Biochemist: A tryptophan sits in a loop of this site, which also takes in a strand and helices. The target is an archaeal biotin carboxylation domain-containing protein: MTITQEEVKIRGHAIEVRINAENPWTLEPSPGRVWECIWPGGQGVRIDSHIHTGYDVPASFDSLLAKIIIWAPTRNGAIKKMIATLDEVILTGLDTLIPLHKKILNEEDFRNKEITIKYLEEHPKLITRGV

The starting binder is a nanobody: QVQLVESGGGVVQAGGSLRLSCAASGSDFTPIRMAWYRQAPGNVRRLVAAIVALSGVLNYEDSVRGRFTISRDNAENTVSLQMNSLKPEDTAIYYCNVRAILIATAGEIESWGQGTQVTVSS

Computed backbone of the complex, before any changes:
């Protein structure tokens, strides 16, 4: 059995989303008890988290509950896999930023790489910024 | 990959005003949230004010509501904190915080400024 040089190359796109215990629209902290916490899995899905069902989330400066890291061969594939992964998370008892992340990742302009040029044209200060 | 440059801190008498500014630079990004935190001596760092980039929703800690105003200057791509009616208990190191998604990678990042001291004397 022969593996070609192209078959041993590792290519891909990685996305990391941080899940905070905050109201997704006001960004106010949402301390409380985690009622359910079920993380999805699968190839190219990594979840770094310290919480579990029954965990008491304190009111603190850092409300980070988890990092979700997705790997896929293409950028669009990674975005789609992240959206699907976020849809499969079961995390109840408090508010999180999951709905905000899904909204951003579903934005047509964000999903289309052509947005980079259009985004800069609509935000010209980013191009001309002195620092 | 996103650098934050803070300015505007200093010493001021109670009742006075200061304006903090934070400019973001570096890789192209879509902001999620821009915020100011503060850390008083002996305490944890706490959220002071935030602006949710897509919705425009503003959030303030109760103790600063009505006295502080967070704003985003689209013309200069900066986030600012106007602090009026300052009190000695506002004395702290103030930190700029930006959470964003990088355009090229679609990856999420979080960046902090170096912190700027605000001291309010009686």
């Amino acid at each position: 059995m022969t593996i070609t040089q192209e078959e041993v190359k590792i290519r891909g796109h990685a996305i990391e989303v941080r899940i905070n215990a905050e109201n997704p629209w006001t960004l106010e902290p949402s301390p409380g008890r985690v009622w359910e916490c079920i993380w999805p899995g699968g190839q190219g899905v990594r979840i770094d988290s310290h919480i579990h069902t029954g965990y008491d989330v304190p009111a603190s400066f850092d409300s980070l509950l988890a990092k979700i890291i997705i790997w896929a061969p293409t950028r669009n594939g990674a975005i789609k896999k992240m959206i699907a992964t976020l849809d499969e998370v079961i995390l109840t008892g408090l508010d999180t930023l999951i709905p905000l992340h899904k909204k951003i990742l579903n934005e047509e302009d964000f999903r289309n790489k052509e947005i980079t040029i259009k985004y800069l044209e609509e935000h010209p200060k980013l191009i001309t910024r002195g620092v | 990959q996103v650098q934050l440059v803070e300015s505007g801190g200093g010493v001021v008498q109670a009742g006075g005003s200061l304006r903090l500014s934070c400019a973001a630079s570096g890789s192209d990004f879509t902001p999620i949230r821009m915020a100011w935190y503060r850390q008083a001596p002996g305490n944890v760092r706490r959220l002071v004010a935030a602006i949710v980039a897509l919705s425009g929703v503003l959030n303030y800690e109760d103790s600063v509501r009505g006295r502080f105003t967070i704003s985003r200057d689209n013309a200069e791509n900066t986030v600012s904190l106007q602090m009026n009616s300052l009190k000695p208990e506002d004395t702290a190191i103030y930190y700029c915080n930006v959470r964003a998604i990088l355009i090229a990678t679609a990856g999420e990042i979080e960046s902090w400024g170096q912190g700027t001291q605000v001291t309010v004397s009686s």

Structural biologist: All structures and outcomes here are computed predictions, not measurements. Numbering is sequential along each chain, without an antibody scheme. Substitutions are in the binder, and the residues they touch are the target's. Each mutant is compared with the template, the best design so far.

Biochemist: I32 in CDR1 touches target L100 and I104, and V52 in CDR2 touches L27. Does I32L with V52R improve, impair or maintain binding?

Structural biologist: It likely impairs it. No reliable pose emerges, but arginine may be too bulky and charged beside a leucine.

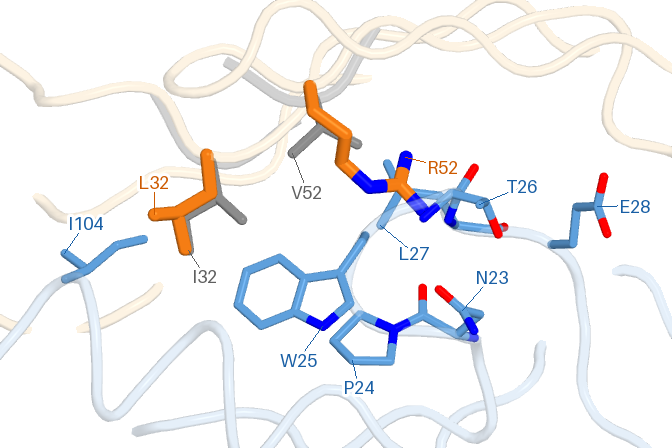
I32L and V52R overlaid on the template's pose near target L27 and I104, with old side chains gray, new ones orange and target residues blue. Each close-up shows one of several predicted models, with close polar atoms joined by dashes; only those that persist from model to model count as bonds in the text.

Biochemist: L54 in CDR2 rests on target I104, and I101 in CDR3 on I104 and F110. How does L54N with I101R rank?

Structural biologist: The template is predicted to bind more strongly. The mutant's placement is uncertain; polar replacements probably suit this hydrophobic patch poorly.

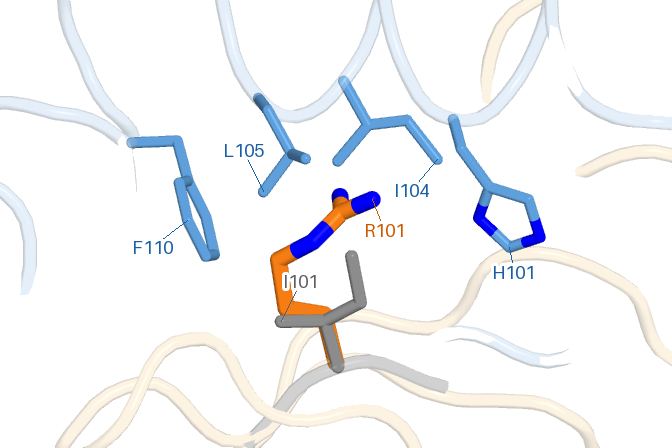
I101R overlaid on the template's pose near target I104 and F110.

Biochemist: S55 grazes target W25, and T105 grazes A14 and I15. Might S55R with T105N bind more poorly?

Structural biologist: Yes, poorer binding is expected. With no dependable pose, the contacts cannot say why.

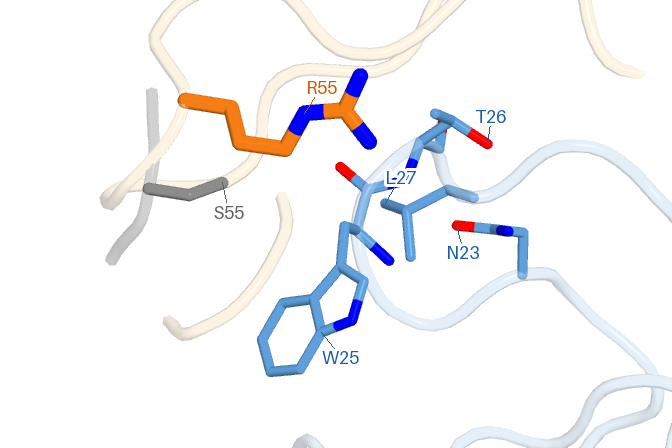
S55R overlaid on the template's pose near target W25.

Biochemist: P31 has no steady contact, and L102 only brushes target F110. How does P31L with L102R compare?

Structural biologist: They look equivalent in the predictions, so the template stays. The pose shifts, but L31 remains free and R102 still just brushes F110, suggesting peripheral positions.

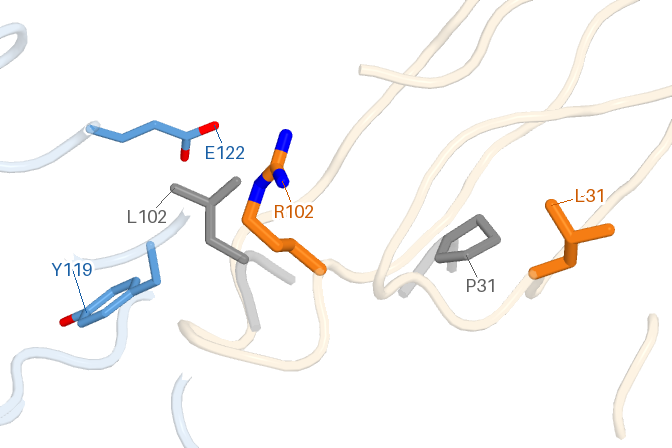
P31L and L102R with target Y119 and E122.

Biochemist: In CDR2, L54 touches target I104 and V57 touches W25. Does L54M with V57Y favour binding or disfavour it?

Structural biologist: It is predicted to favour it, and becomes the template. In a shifted pose, M54 spans L100, K103 and I104, while Y57 lies against T26 and E28, hydrogen-bonding to the latter. Greater reach may help at either position.

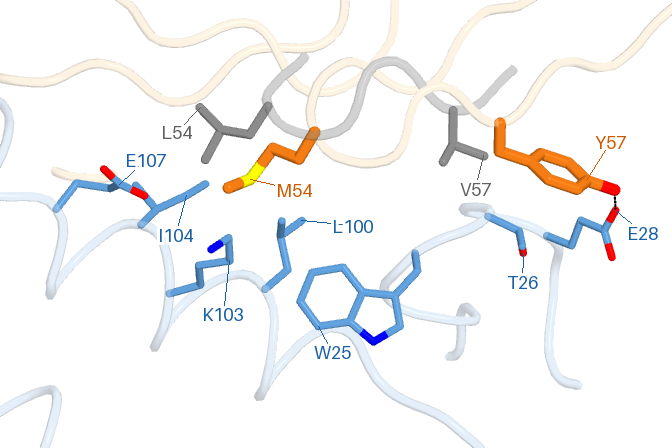
L54M and V57Y with target T26, E28, L100, K103 and I104.

Biochemist: T30 makes no lasting contact, while Y57 holds target T26 and E28. True or false: T30S with Y57V would outperform the template.

Structural biologist: False; predicted binding is far worse, with no trustworthy pose. Valine may be too short at 57, though T30S could contribute.

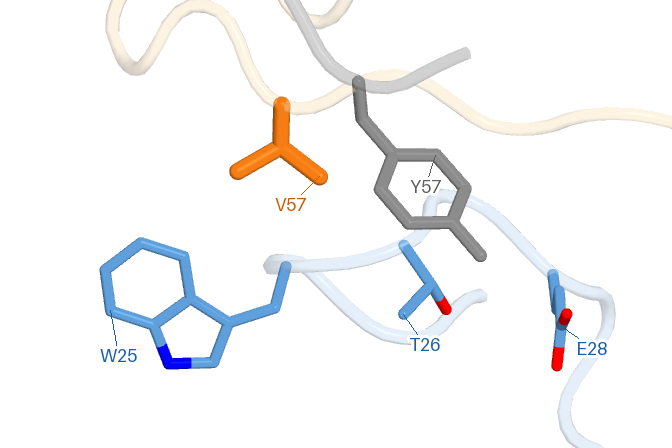
Y57V with target W25, T26 and E28.

Biochemist: M54 covers target L100, K103 and I104; binder I103 touches F110 and hydrogen-bonds through its backbone to R75. What is your estimate for M54Y with I103V?

Structural biologist: Predicted binding improves greatly, and both are carried forward. Y54 lies on L100 and I104, V103 keeps the old contacts and adds K113, and binder E108 gains a hydrogen bond to target N20. A broad ring plausibly suits the helix surface, but neither substitution is isolated.

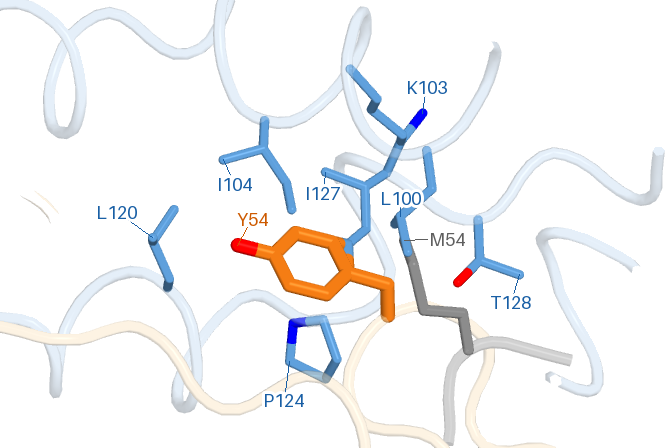
M54Y with target L100, K103 and I104.

Biochemist: P31 is free, and A106 lightly touches target I15, E16, V17, L105 and F110. Where does P31K with A106K rank?

Structural biologist: Far below the template in predicted binding. The mutant has no reliable pose; I suspect alanine's mostly hydrophobic niche cannot accommodate lysine.

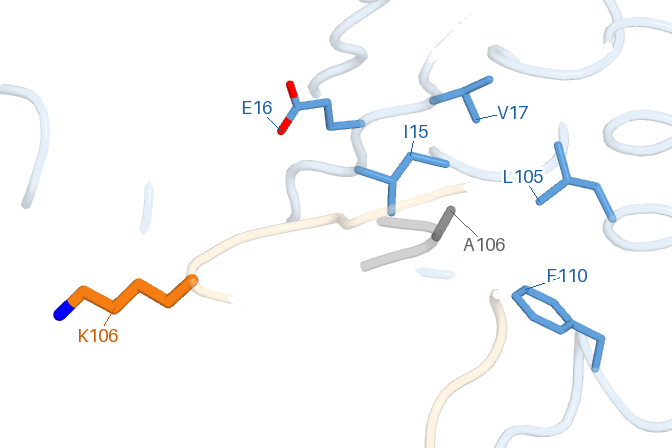
A106K overlaid on the template's pose near target I15, V17, L105 and F110.

Biochemist: S55 rests against target W25 and hydrogen-bonds to its backbone; G107 pairs backbones with E16. Might S55N with G107S weaken binding?

Structural biologist: Yes, weaker binding is expected. Both hydrogen bonds survive, but the pose moves, and Y54 loses its packing against I104, as does Y57 against E28. The larger asparagine may displace CDR2.

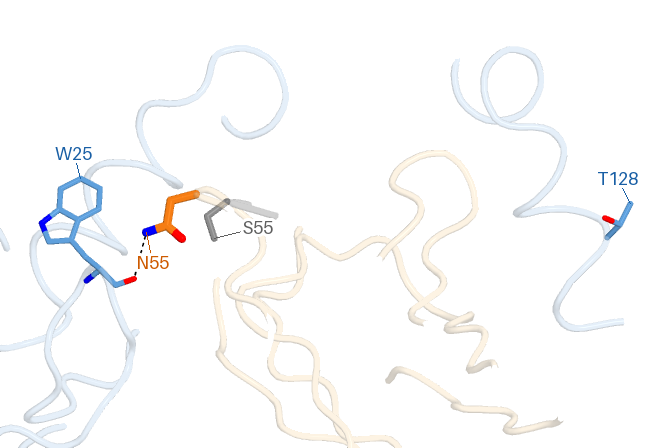
S55N with target W25 and T128.

Biochemist: Y54 sits on target L100 and I104, and S55 on W25. Which binds more tightly, Y54P with S55T or the template?

Structural biologist: The template, by a wide predicted margin. P54 touches L100 and K103 and T55 retains W25, but the pose shifts, costing contacts such as the bond from E108 to target N20. Proline may distort the loop as well as removing the aromatic surface.

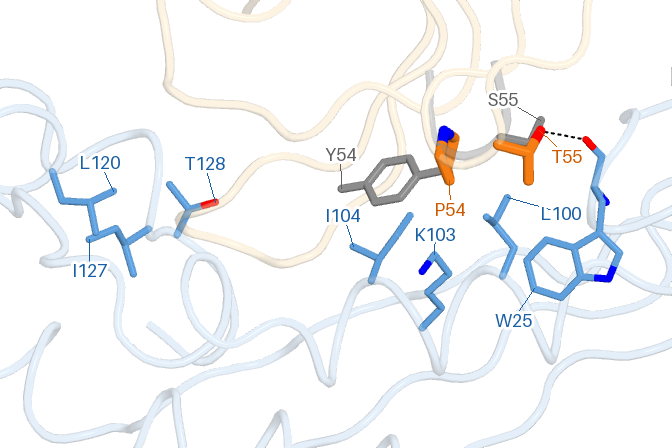
Y54P and S55T with target W25, L100, K103 and I104.

Biochemist: V52 touches target T26 and L27, while Y54 covers L100 and I104. Is V52G with Y54F favourable?

Structural biologist: It is predicted to be strongly unfavourable, and no convincing pose results. Glycine removes a packing side chain and phenylalanine a hydroxyl; either loss could matter.

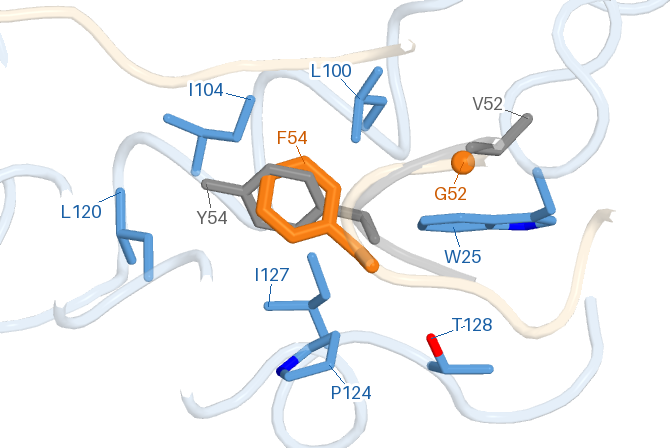
V52G and Y54F overlaid on the template's pose near target W25, L100 and I104.

Biochemist: V52 has those same partners, and E108 hydrogen-bonds to target N20. True or false: V52L with E108D would beat the template.

Structural biologist: False; it is expected to fall far short. L52 keeps T26 and L27, and D108 forms a salt bridge with R18, but the pose shifts and Y57 loses T26 and its bond to E28. A new salt bridge apparently cannot repay a disturbed fit.

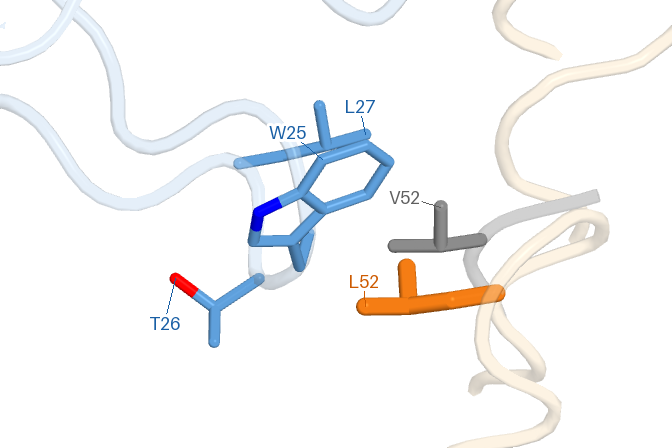
V52L with target W25, T26 and L27.

Biochemist: A53 has no stable contact, and G107 meets target E16 backbone to backbone. Does A53V with G107Q improve, impair or maintain binding?

Structural biologist: Modelled binding improves, making this the template. Q107 keeps the backbone bond, packs against E16 and adds a hydrogen bond to it, while binder D28 gains packing against K113. V53 stays free, so glutamine seems the likelier contributor, though that is unproven.

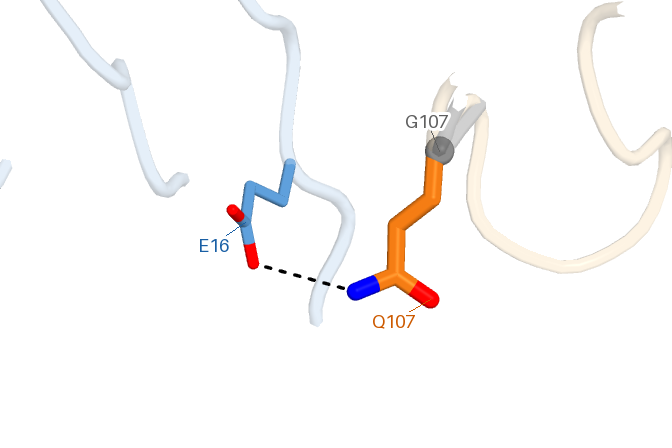
G107Q with target E16.

Biochemist: Y57 touches target T26 and bonds to E28; T105 pairs backbones with E16. How does Y57K with T105S rank?

Structural biologist: About level in predicted binding, so the template stands. K57 keeps T26 without the E28 bond, and S105 keeps the backbone pairing. That E28 bond may be dispensable.

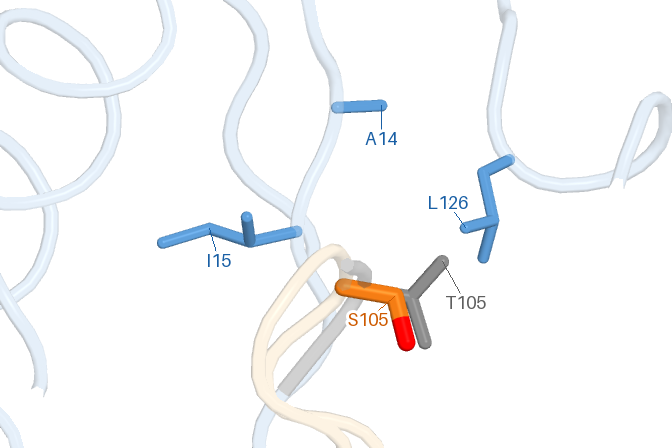
T105S with target A14, I15 and L126.

Biochemist: R33 leans on target L27, and A104 skims I15 and R75. Might R33V with A104Y bind more poorly?

Structural biologist: Yes, much poorer binding is expected. V33 retains L27, and Y104 reaches H13, I115 and Y119, but I32 loses L27 and L100, and Y54 loses a hydrogen bond to target E107. Making room for tyrosine, or shortening residue 33, may loosen the central packing.

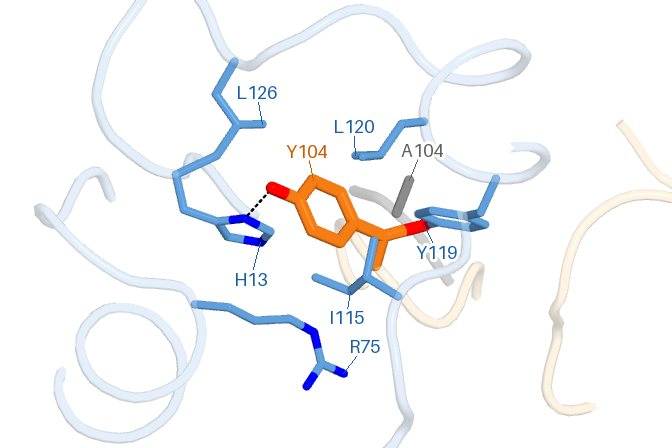
A104Y with target H13, R75, I115 and Y119.

Biochemist: I32 bridges target L27 and L100, and Y57 engages T26 and E28. How does I32S with Y57N compare?

Structural biologist: The template is predicted to bind far more tightly. The mutant cannot be placed reliably. Serine probably gives up hydrophobic packing, and asparagine may lack reach.

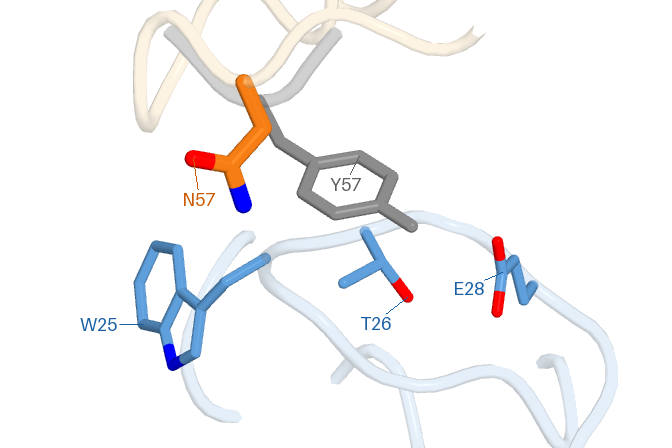
Y57N overlaid on the template's pose near target W25, T26 and E28.

Biochemist: With Y57 on target T26 and E28, and A104 skimming I15 and R75, does Y57Q with A104S favour binding or disfavour it?

Structural biologist: Neither, the predictions suggest, and the template is kept. Q57 holds T26, and S104 grazes I15. As with lysine, length at 57 seems to count for more than aromaticity.

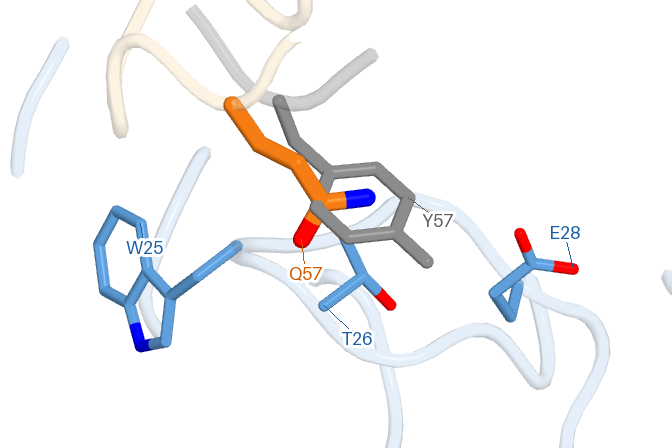
Y57Q with target W25, T26 and E28.

Biochemist: Which design is best overall?

Structural biologist: The one carrying A53V, L54Y, V57Y, I103V and G107Q, predicted to bind far better than the start: QVQLVESGGGVVQAGGSLRLSCAASGSDFTPIRMAWYRQAPGNVRRLVAAIVVYSGYLNYEDSVRGRFTISRDNAENTVSLQMNSLKPEDTAIYYCNVRAILVATAQEIESWGQGTQVTVSS

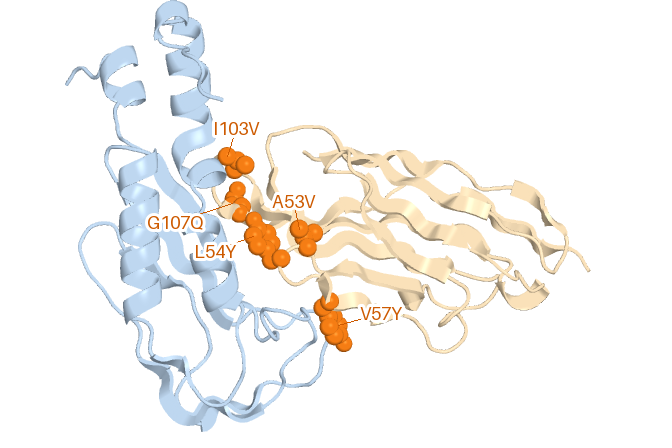
The final complex, target pale blue and binder pale orange, with side chains changed from the start as orange spheres.

Biochemist: What does this target want from a binder?

Structural biologist: The predictions favour hydrophobic packing from binder I32, V52, I101 and V103 across target L27, L100 and F110, with tyrosine at 54 covering the helix and bonding to E107. Against the tryptophan loop, they favour a small serine at 55 and a long side chain at 57 that reaches T26.

CDR3 does best pairing its backbone with target E16, with glutamine at 107 and glutamate at 108 reaching N20. Binder D28 and R99 add salt bridges to target K113 and E22.

Because the substitutions come in pairs, individual blame is tentative. Still, the predictions argue against polar residues at the hydrophobic positions, proline at 54, bulk at binder 104 or 106, and new contacts gained at the expense of the existing fit.